The target is a terminase large subunit domain-containing protein from Xenorhabdus, possibly only one domain of it: MNAWEQYAFDIENGKIPACKRVKQAVKRYYNDLNNPLYVFDSTVVERFIAFSRVCPHVKGHLRGKPIILEPWQQFAFANLFGFKVKATGRRKYRGAYIQVPRKNAKSTVAAILANWFLVMEQGQQDIYTAAVSRDQARIVFDDARQMSLLSKPLKKRLSIQQHKVTYPKTNSLLKPLAAKASTIEGTNPSLAIVDEYHLHPDNAVYSALELGMGARPEGILFAITTAGSNVISACKQHYDYCCQILDGEEQNASLFALIYEL
The binder is a nanobody (VHH) of 117 residues, which began as: EVQLVESGGGLVQPGGSLRLSCAASGGTLSNSAMGWFRQAPGKEREFVAAIRASGGITAYADSVKGRFTISADNSKNTAYLQMNSLKPEDTAVYYCAKWGYVQPSDWGQGTLVTVSS

Modelled complex:
């Protein structure tokens, strides 16, 4: 049994304590496995997990050692990459809203995802990191850049510069974006990583990336955050929408929601 | 439930212009994006253009940049696609769409645009 399958099983049967929203995400996973509109491709998930092992930690006492994804991380990516729409053969999910406890390896996970899109996804890819400030947008970018410098397989394949990383084979690009909608307009993201979404004053950055993703058949908008206290923020509205999906009150098959909360 | 009704399709010669309209009813679009996709016979539906009415943020497929202009009138709950310098490869059924999150959630019936001599 794969680690994400065991994690889902242990949540469902109460072996691992989990909040309501995590239990709902696991129930949705099982419902999707039984949905005739979708097919689950475990081989792409296994390749992503194997890819993560050629991505070294970039800081702390584990710097330079291979990353081993936690079971909850494997579960998130199994959902995000594993489900395909049977009729088109394309990924079911076009976005993720992931809310985790503070300092739960958010930038590391996002950095792996950025490098995966850069070298493993088919065709030309534009990958952007965005946050409330340029300093925050650079955190995920700098982690992904350092990861590629410390990885022999990635360094061999990538052109690594101070402010962008390119994959010459496909003419793909990874770079950080300033936190202005006007700067984001005209981009065509294959992957957009929106970090610290709870700190965003409105949805302008998110919406600009979302619109720019329209020409990408398998684009992903990846929003990751910790719990915020702002009850009227764009993040709160997004959270409420995700809860409606998990409750079955709203229908959006393309938005993955995984919400850890007390 | 939001309903979307397209209009303005028709036959036009290469180099000509058309203006498509998409009227929305049964909901507000003020915080949503609206846009256009097109589907030629035997091909997949492809993105054309999108707009977020509040803030005026737009996006265009590379194949239409500089020729097509998307706009919105929030007081009429309507989006427009001005198509200039039309080419035979622009021939398709054009669908209006409204975004939920990350993907279109509501679709119009489509309006046919034919570009030929």
């Amino acid at each position: 049994m794969n680690a994400w399958e065991q994690y889902a099983f242990d949540i469902e049967n109460g072996k691992i304590p989990a909040c309501k929203r995590v239990k709902q995400a696991v129930k949705r996973y099982y419902n999707d496995l039984n949905n005739p509109l979708y097919v689950f491709d475990s081989t792409v998930v296994e390749r992503f997990i194997a890819f993560s092992r050629v991505c070294p930690h970039v800081k702390g006492h584990l710097r330079g050692k291979p990353i081993i994804l936690e079971p909850w991380q494997q579960f998130a990516f199994a959902n995000l990459f594993g489900f395909k729409v049977k009729a088109t053969g394309r990924r079911k999910y076009r976005g993720a809203y992931i809310q985790v406890p503070r300092k739960n390896a958010k930038s590391t996970v996002a950095a792996i995802l950025a490098n995966w899109f850069l070298v493993m996804e088919q065709g030309q890819q534009d990958i952007y990191t965005a946050a409330v400030s340029r300093d925050q947008a650079r955190i995920v970018f700098d982690d992904a850049r350092q990861m590629s410098l410390l990885s022999k397989p990635l360094k061999k394949r990538l052109s690594i510069q101070q402010h962008k990383v390119t994959y010459p084979k496909t003419n793909s690009l990874l770079k950080p974006l300033a936190a202005k909608a006007s700067t984001i307009e005209g981009t065509n993201p294959s992957l957009a990583i929106v970090d610290e979404y709870h700190l965003h004053p409105d949805n302008a950055v998110y919406s600009a990336l979302e619109l720019g993703m329209g020409a990408r058949p398998e684009g992903i908008l990846f929003a990751i955050t910790t719990a915020g206290s702002n009850v009227i923020s764009a993040c709160k509205q997004h959270y409420d929408y995700c809860c409606q999906i998990l409750d079955g009150e709203e229908q959006n098959a393309s938005l993955f929601a995984l919400i850890y909360e007390l | 439930e939001v309903q979307l009704v397209e209009s303005g399709g028709g036959l036009v010669q290469p180099g000509g212009s058309l203006r498509l309209s998409c009227a929305a009813s049964g909901g507000t679009l003020s915080n949503s994006a609206m846009g256009w996709f097109r589907q030629a016979p035997g091909k997949e539906r492809e993105f054309v253009a999108a707009i977020r009415a509040s803030g005026g943020i737009t996006a265009y497929a590379d194949s239409v940049k500089g020729r097509f202009t998307i706009s919105a009138d929030n007081s009429k709950n309507t989006a427009y696609l001005q198509m200039n310098s039309l080419k035979p490869e622009d021939t398709a059924v054009y669908y209006c769409a409204k975004w939920g999150y990350v993907q279109p959630s509501d679709w119009g019936q489509g309006t046919l645009v034919t570009v030929s001599s």

Large terminase subunits drive the packaging of viral DNA into phage capsids. Residue numbers here simply count along each chain, so the nanobody's do not follow an antibody numbering scheme. Every structure, and every effect on binding described below, was computed from models; none has been tested at the bench.

The site on the target was mixed in character. One helix supplied Y206, S207, A208, E210 and L211, a run of small, greasy and acidic side chains. A second helix brought Q237, H238 and Y241, and the strand residues G95, L221 and L255 lay nearby. Around them were polar and charged loop residues: R90, R94, E185, N203, Q251, N252 and S254.

In the starting model, the nanobody met this surface with three regions. From its framework, E44 formed a salt bridge with the target's R90, and F47 packed on G214 and A215. CDR2 covered the first helix: A50 and A59 packed on L211, I57 sat on A181 and A208, R52 hydrogen-bonded to N203, and T58 hydrogen-bonded to E185. In CDR3, W99 packed on E210, while Y101, V102 and Q103 reached R94, the second helix and the stretch from N252 to L255. This nanobody was the first template, the design against which each new mutation was compared.

The first design carried A50S, in CDR2, and it ranked far lower than the template. A50 had packed its small methyl group on the target's L211; with S50, the modelling no longer settled on a confident placement. Serine is nearly as small as alanine but polar, so a likely reason is that its hydroxyl was poorly matched to the greasy leucine. The template was unchanged.

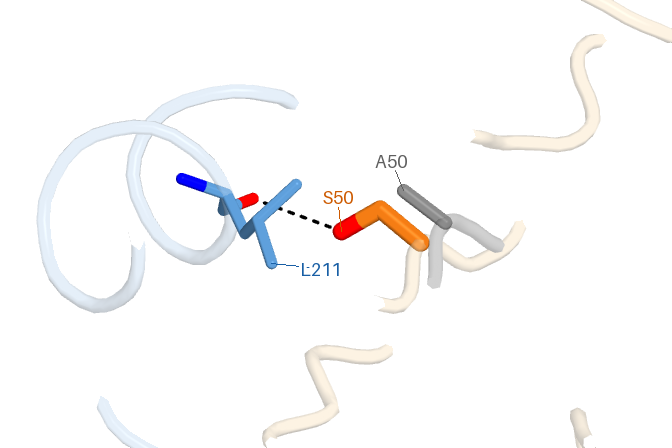
A50S in close-up, with the old side chain in gray, the new one in orange and the target's L211 in blue. These views use one predicted model apiece and draw its polar contacts as dashes; a bond that most other predictions lack is treated as absent in the text.

V102L, in CDR3, also ranked far lower. V102 was well buried against the target, packing on R94, G95, S254 and L255 while its backbone hydrogen-bonded to R94 and E210. No reliable pose emerged for L102. Leucine is just as greasy as valine but longer, which suggests that the pocket had little room to spare. The starting nanobody remained the template.

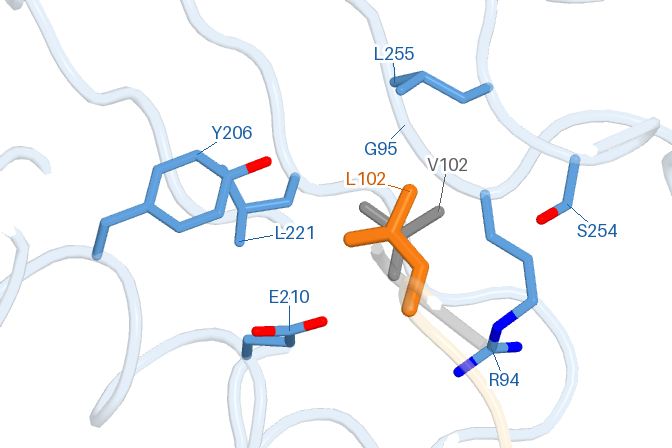
V102L, shown with target residues R94, G95, Y206, E210, L221, S254 and L255.

With G56T, in CDR2, the design ranked level with the template. G56 lay at the edge of the interface, making only slight contact with the target's E185, and T56 did no more. The added side chain apparently found nothing to hold and nothing to disturb. It was not carried forward.

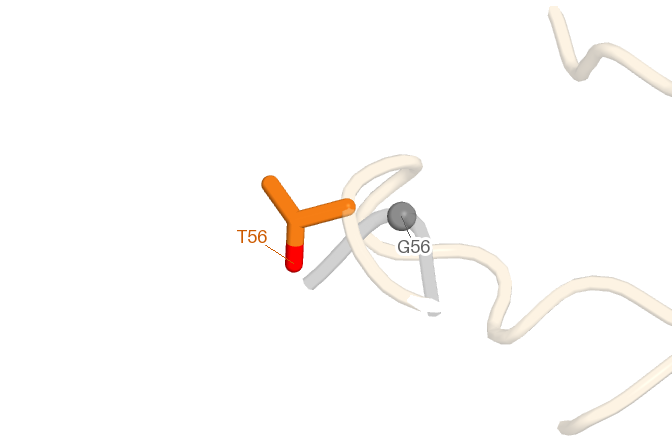
G56T in close-up; no target residue is close enough to be drawn.

G100D placed an acid in CDR3, between W99 and Y101, and the design ranked far lower than the template. G100 had only grazed the target's E210, and the model of D100 lacked a dependable pose. Because aspartate and E210 are both negatively charged, repulsion between them is a plausible cause. The template kept its glycine.

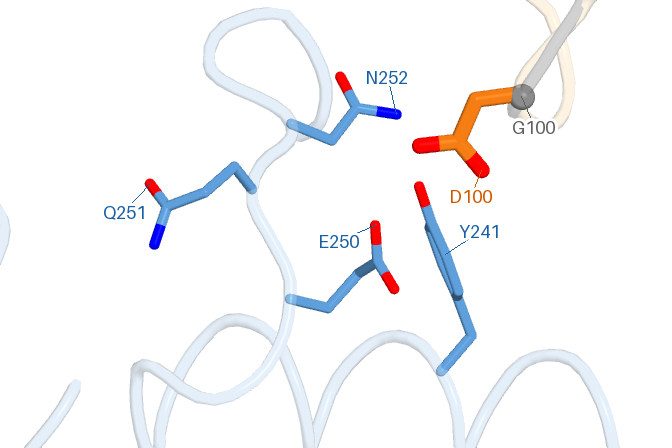
G100D, with the variant laid onto the earlier design's pose and target residues Y241, E250, Q251 and N252 drawn.

Y101I ranked far lower as well. Y101 was the broadest CDR3 contact, its side chain packed on the target's Y206, H238, Y241 and L255 and its backbone hydrogen-bonded to N252. With I101, the predicted complex lost its confident placement. Isoleucine is greasy but has no aromatic ring, and it probably could not fill the space tyrosine had occupied among those residues. Y101 stayed.

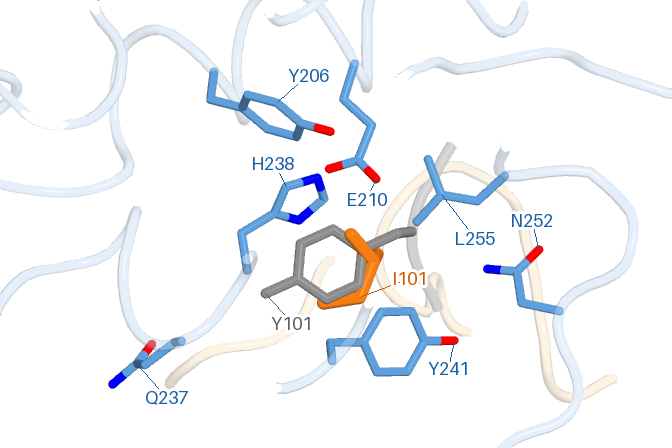
Y101I, with target residues Y206, E210, Q237, H238, Y241, N252 and L255.

S105T, near the end of CDR3, ranked higher than the template. S105 had made no steady contact with the target, whereas T105 came within light touching distance of Y241, Q251 and N252. Threonine keeps serine's hydroxyl and adds a methyl group, and that small extension may have been enough to reach the surface. The design carrying T105 became the new template.

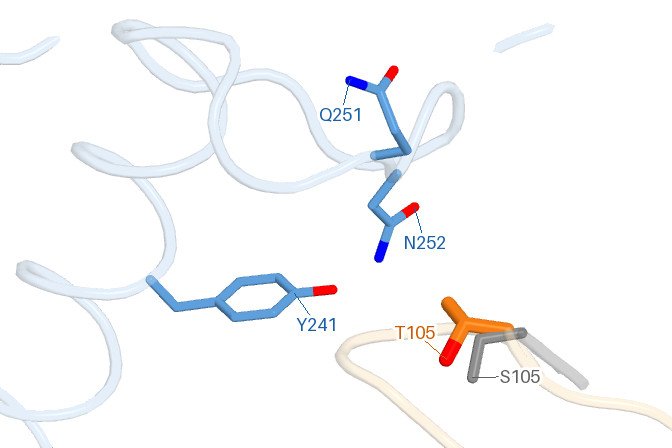
S105T beside target residues Y241, Q251 and N252.

On this new template, V102M was tried, and it ranked far lower. V102 still packed on R94, G95, S254 and L255 of the target, with backbone hydrogen bonds to R94 and E210. M102 left the model without a trustworthy pose. Methionine is flexible, but like leucine it is longer than valine, so the same inference of limited room fits both. V102 was retained.

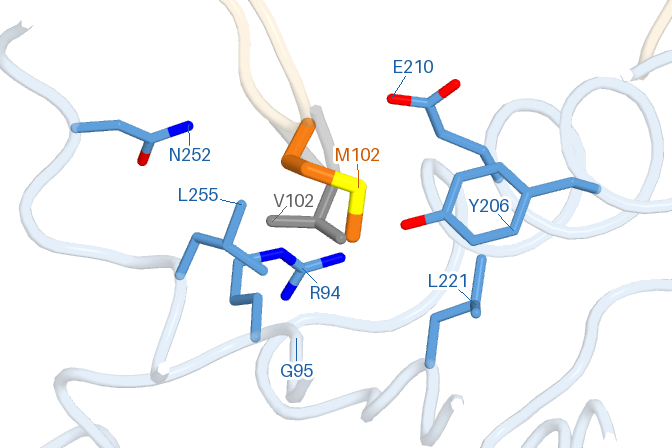
V102M, with target residues R94, G95, Y206, E210, L221, N252 and L255.

R52G, in CDR2, ranked far lower too. In the template, R52 packed on the target's S207 and hydrogen-bonded to it. Glycine has no side chain with which to do either, and the modelled complex had no confident arrangement. Losing that polar anchor is the simplest explanation, and the arginine was kept.

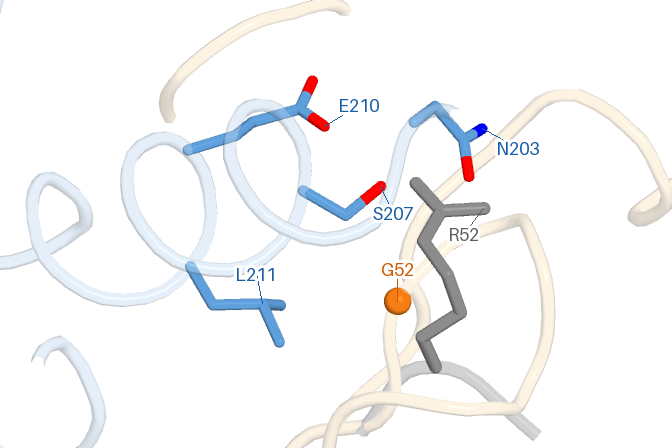
R52G, with target residues N203, S207, E210 and L211.

The next design returned to position 56 with G56R and ranked about level with the template. The glycine had brushed against the target's E185, and R56 did the same. Arginine carries a charge opposite to that of E185, yet no salt bridge appeared in the model; the side chain probably remained largely in solvent. The template again kept G56.

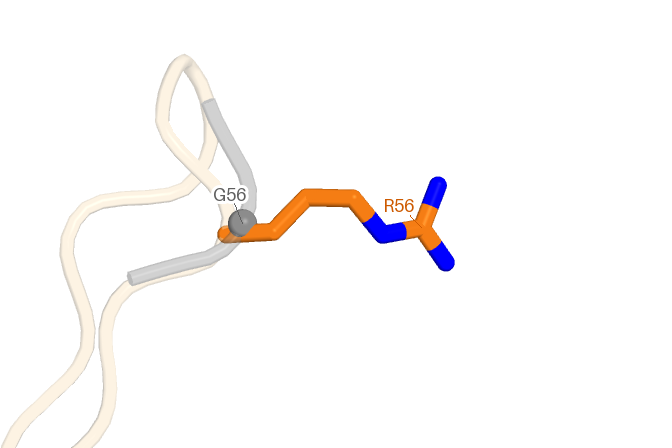
G56R in close-up; no target residue is close enough to be drawn.

G55D, one residue earlier in CDR2, ranked far lower. G55 had made no steady contact with the target, and D55 gained only a faint one with A204. Such a small change at the surface does not account for so large a drop, and the contacts offer no better explanation. The mutation was dropped.

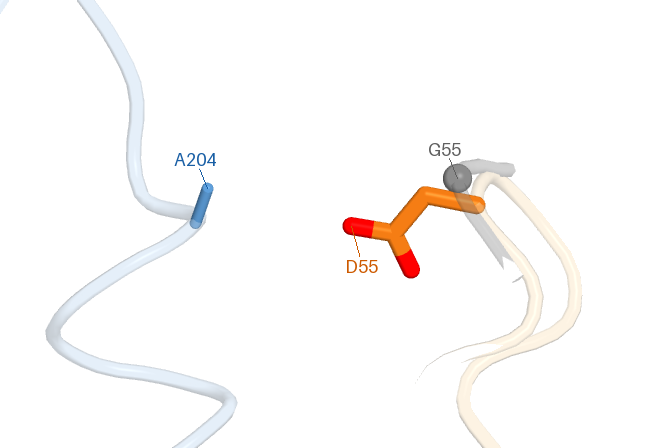
G55D beside the target's A204.

I57W, also in CDR2, ranked far lower than the template. I57 packed on A181, E185, A204 and A208 of the target, a surface made largely of small alanines. W57 yielded no firm placement. Tryptophan is much bulkier than isoleucine, and it may simply have been too large for the space. I57 was kept.

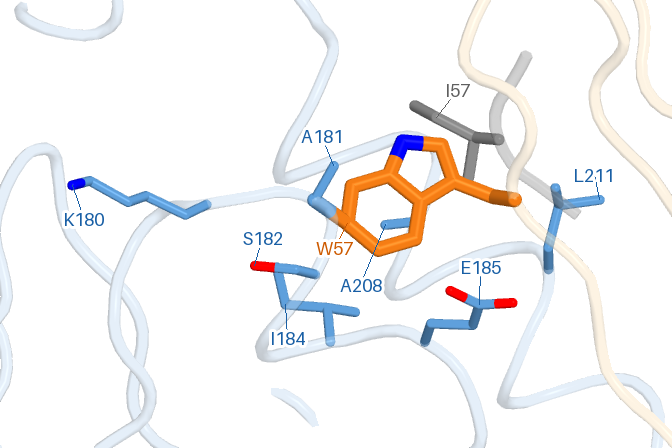
I57W, with target residues K180, A181, S182, I184, E185, A208 and L211.

A50R put a long, charged side chain where the template had a methyl group, and the design ranked far lower. A50 still packed on the target's L211, while R50 gave no convincing pose. Although arginine and serine differ greatly in size, both are polar, so a poor match to L211 remains a reasonable explanation for both results. The template still carried A50.

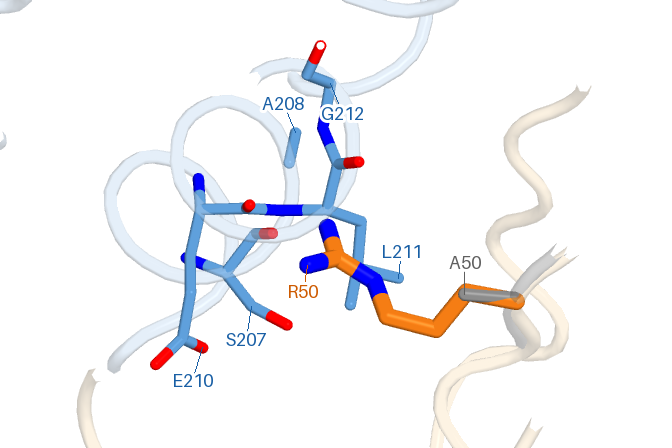
A50R, with the variant laid onto the earlier design's pose and target residues S207, A208, E210, L211 and G212 drawn.

Y101F ranked lower than the template, a plain loss but a smaller one than Y101I had shown. F101 preserved every listed contact: packing on the target's Y206, H238, Y241 and L255, and the backbone hydrogen bond to N252. Only the hydroxyl was gone. That group may favor the partly polar surroundings, though no hydrogen bond from it was seen in the template. Tyrosine stayed in place.

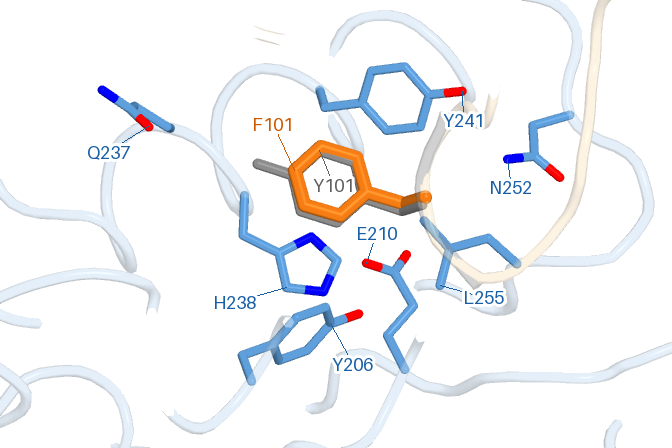
Y101F, with target residues Y206, E210, Q237, H238, Y241, N252 and L255.

Q103H, in CDR3, ranked higher than the template. Q103 had hydrogen-bonded to the target's N252 and S254 and packed on S254. H103 gave up those hydrogen bonds for one to R94, and packed on both R94 and S254. There was a cost next door, where V102 lost its backbone hydrogen bond to R94. Histidine's aromatic ring can pack well against an arginine side chain, which may have outweighed that loss. The template now carried both T105 and H103.

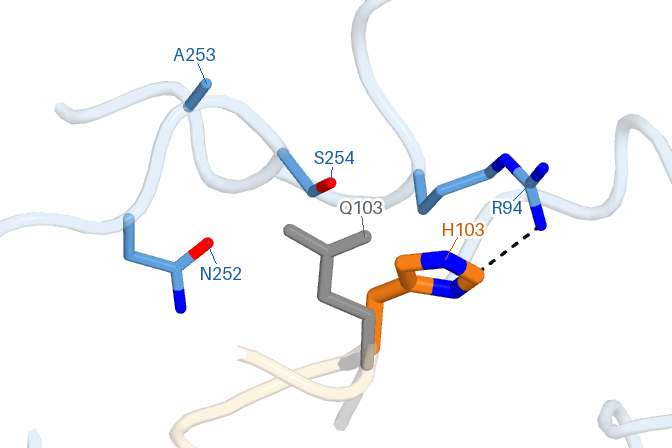
Q103H, with target residues R94, N252, A253 and S254.

V102M was tried again in this changed setting, and it ranked far lower once more. V102 still packed on R94, G95, S254 and L255, and its backbone still hydrogen-bonded to E210. M102 again produced no confident pose. The histidine next door had not made the longer side chain acceptable, which is consistent with a tight fit around valine. The template was unchanged.

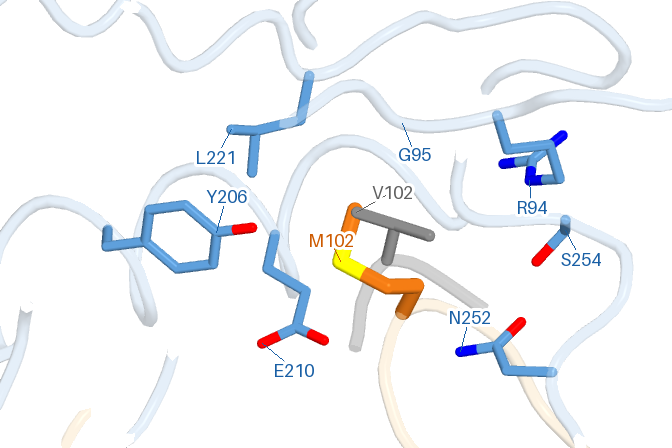
V102M in the background carrying H103, with target residues R94, G95, Y206, E210, L221, N252 and S254.

T58L, in CDR2, ranked far lower. By this stage T58 made only slight contact with the target's E185, although it had hydrogen-bonded to that residue in the starting model. L58 made no steady contact at all. Leucine cannot form a side-chain hydrogen bond, so it was probably a poor partner for an acidic neighbor. T58 was kept.

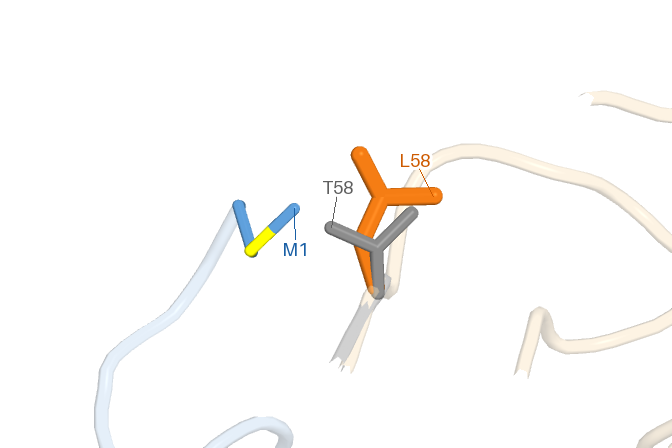
T58L, with the old binder laid onto the new pose and the target's M1 drawn.

I57L ranked far lower than the template, even though its contacts looked intact. I57 packed on the target's A208 and L211; L57 packed on both and on A181 as well. Leucine and isoleucine are equally greasy and have the same number of atoms, so neither bulk nor polarity explains the drop, and the contacts do not either. The mutation was not adopted.

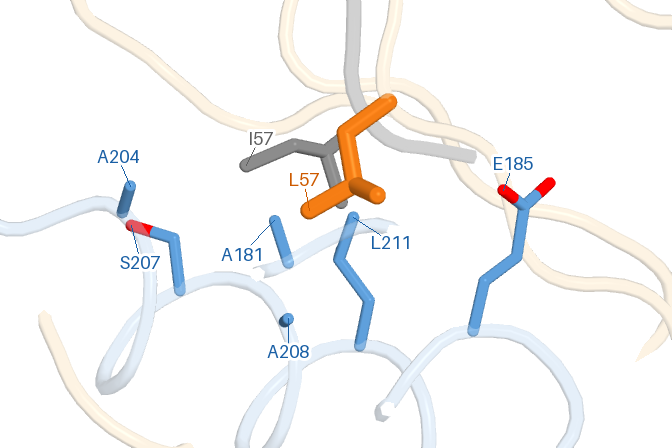
I57L, with target residues A181, E185, A204, S207, A208 and L211.

The overall best was therefore the template carrying S105T and Q103H, and it ranked far higher than the starting nanobody: EVQLVESGGGLVQPGGSLRLSCAASGGTLSNSAMGWFRQAPGKEREFVAAIRASGGITAYADSVKGRFTISADNSKNTAYLQMNSLKPEDTAVYYCAKWGYVHPTDWGQGTLVTVSS

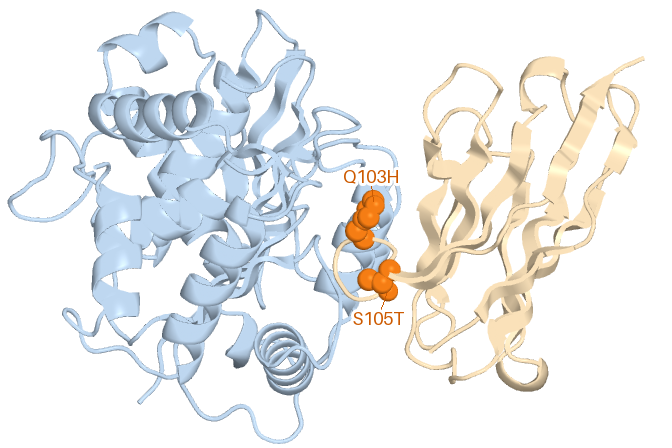
The whole final complex, with the target in pale blue, the binder in pale orange and the side chains that differ from the start as orange spheres.

In its confidently predicted interface, H103 hydrogen-bonded to the target's R94 and packed on R94 and S254, while T105 packed on N252. R52 bonded to S207 and also formed a salt bridge with E210.

What this target appears to want is a close-fitting CDR3 supported by a carefully matched CDR2. The predictions favor tyrosine at 101, where the aromatic ring seems to matter most and the hydroxyl adds something. They favor valine at 102, since both longer greasy side chains failed to give a confident pose. Histidine at 103 suits R94 and S254, and threonine at 105 reaches a little further than serine toward N252. An acid at 100, close to E210, is best avoided.

In CDR2, position 50 calls for a small, nonpolar side chain against L211; both polar replacements ranked far lower. Position 52 favors arginine over glycine, and 58 favors threonine over leucine near E185. Isoleucine is preferred at 57, although the result for leucine there remains unexplained, as does the penalty for aspartate at 55. Position 56 tolerated both threonine and arginine without gain, so it offers freedom rather than predicted affinity. The framework contacts, E44 with R90 and F47 with G214 and A215, persisted in the final model, but neither residue was varied, so their importance is still open.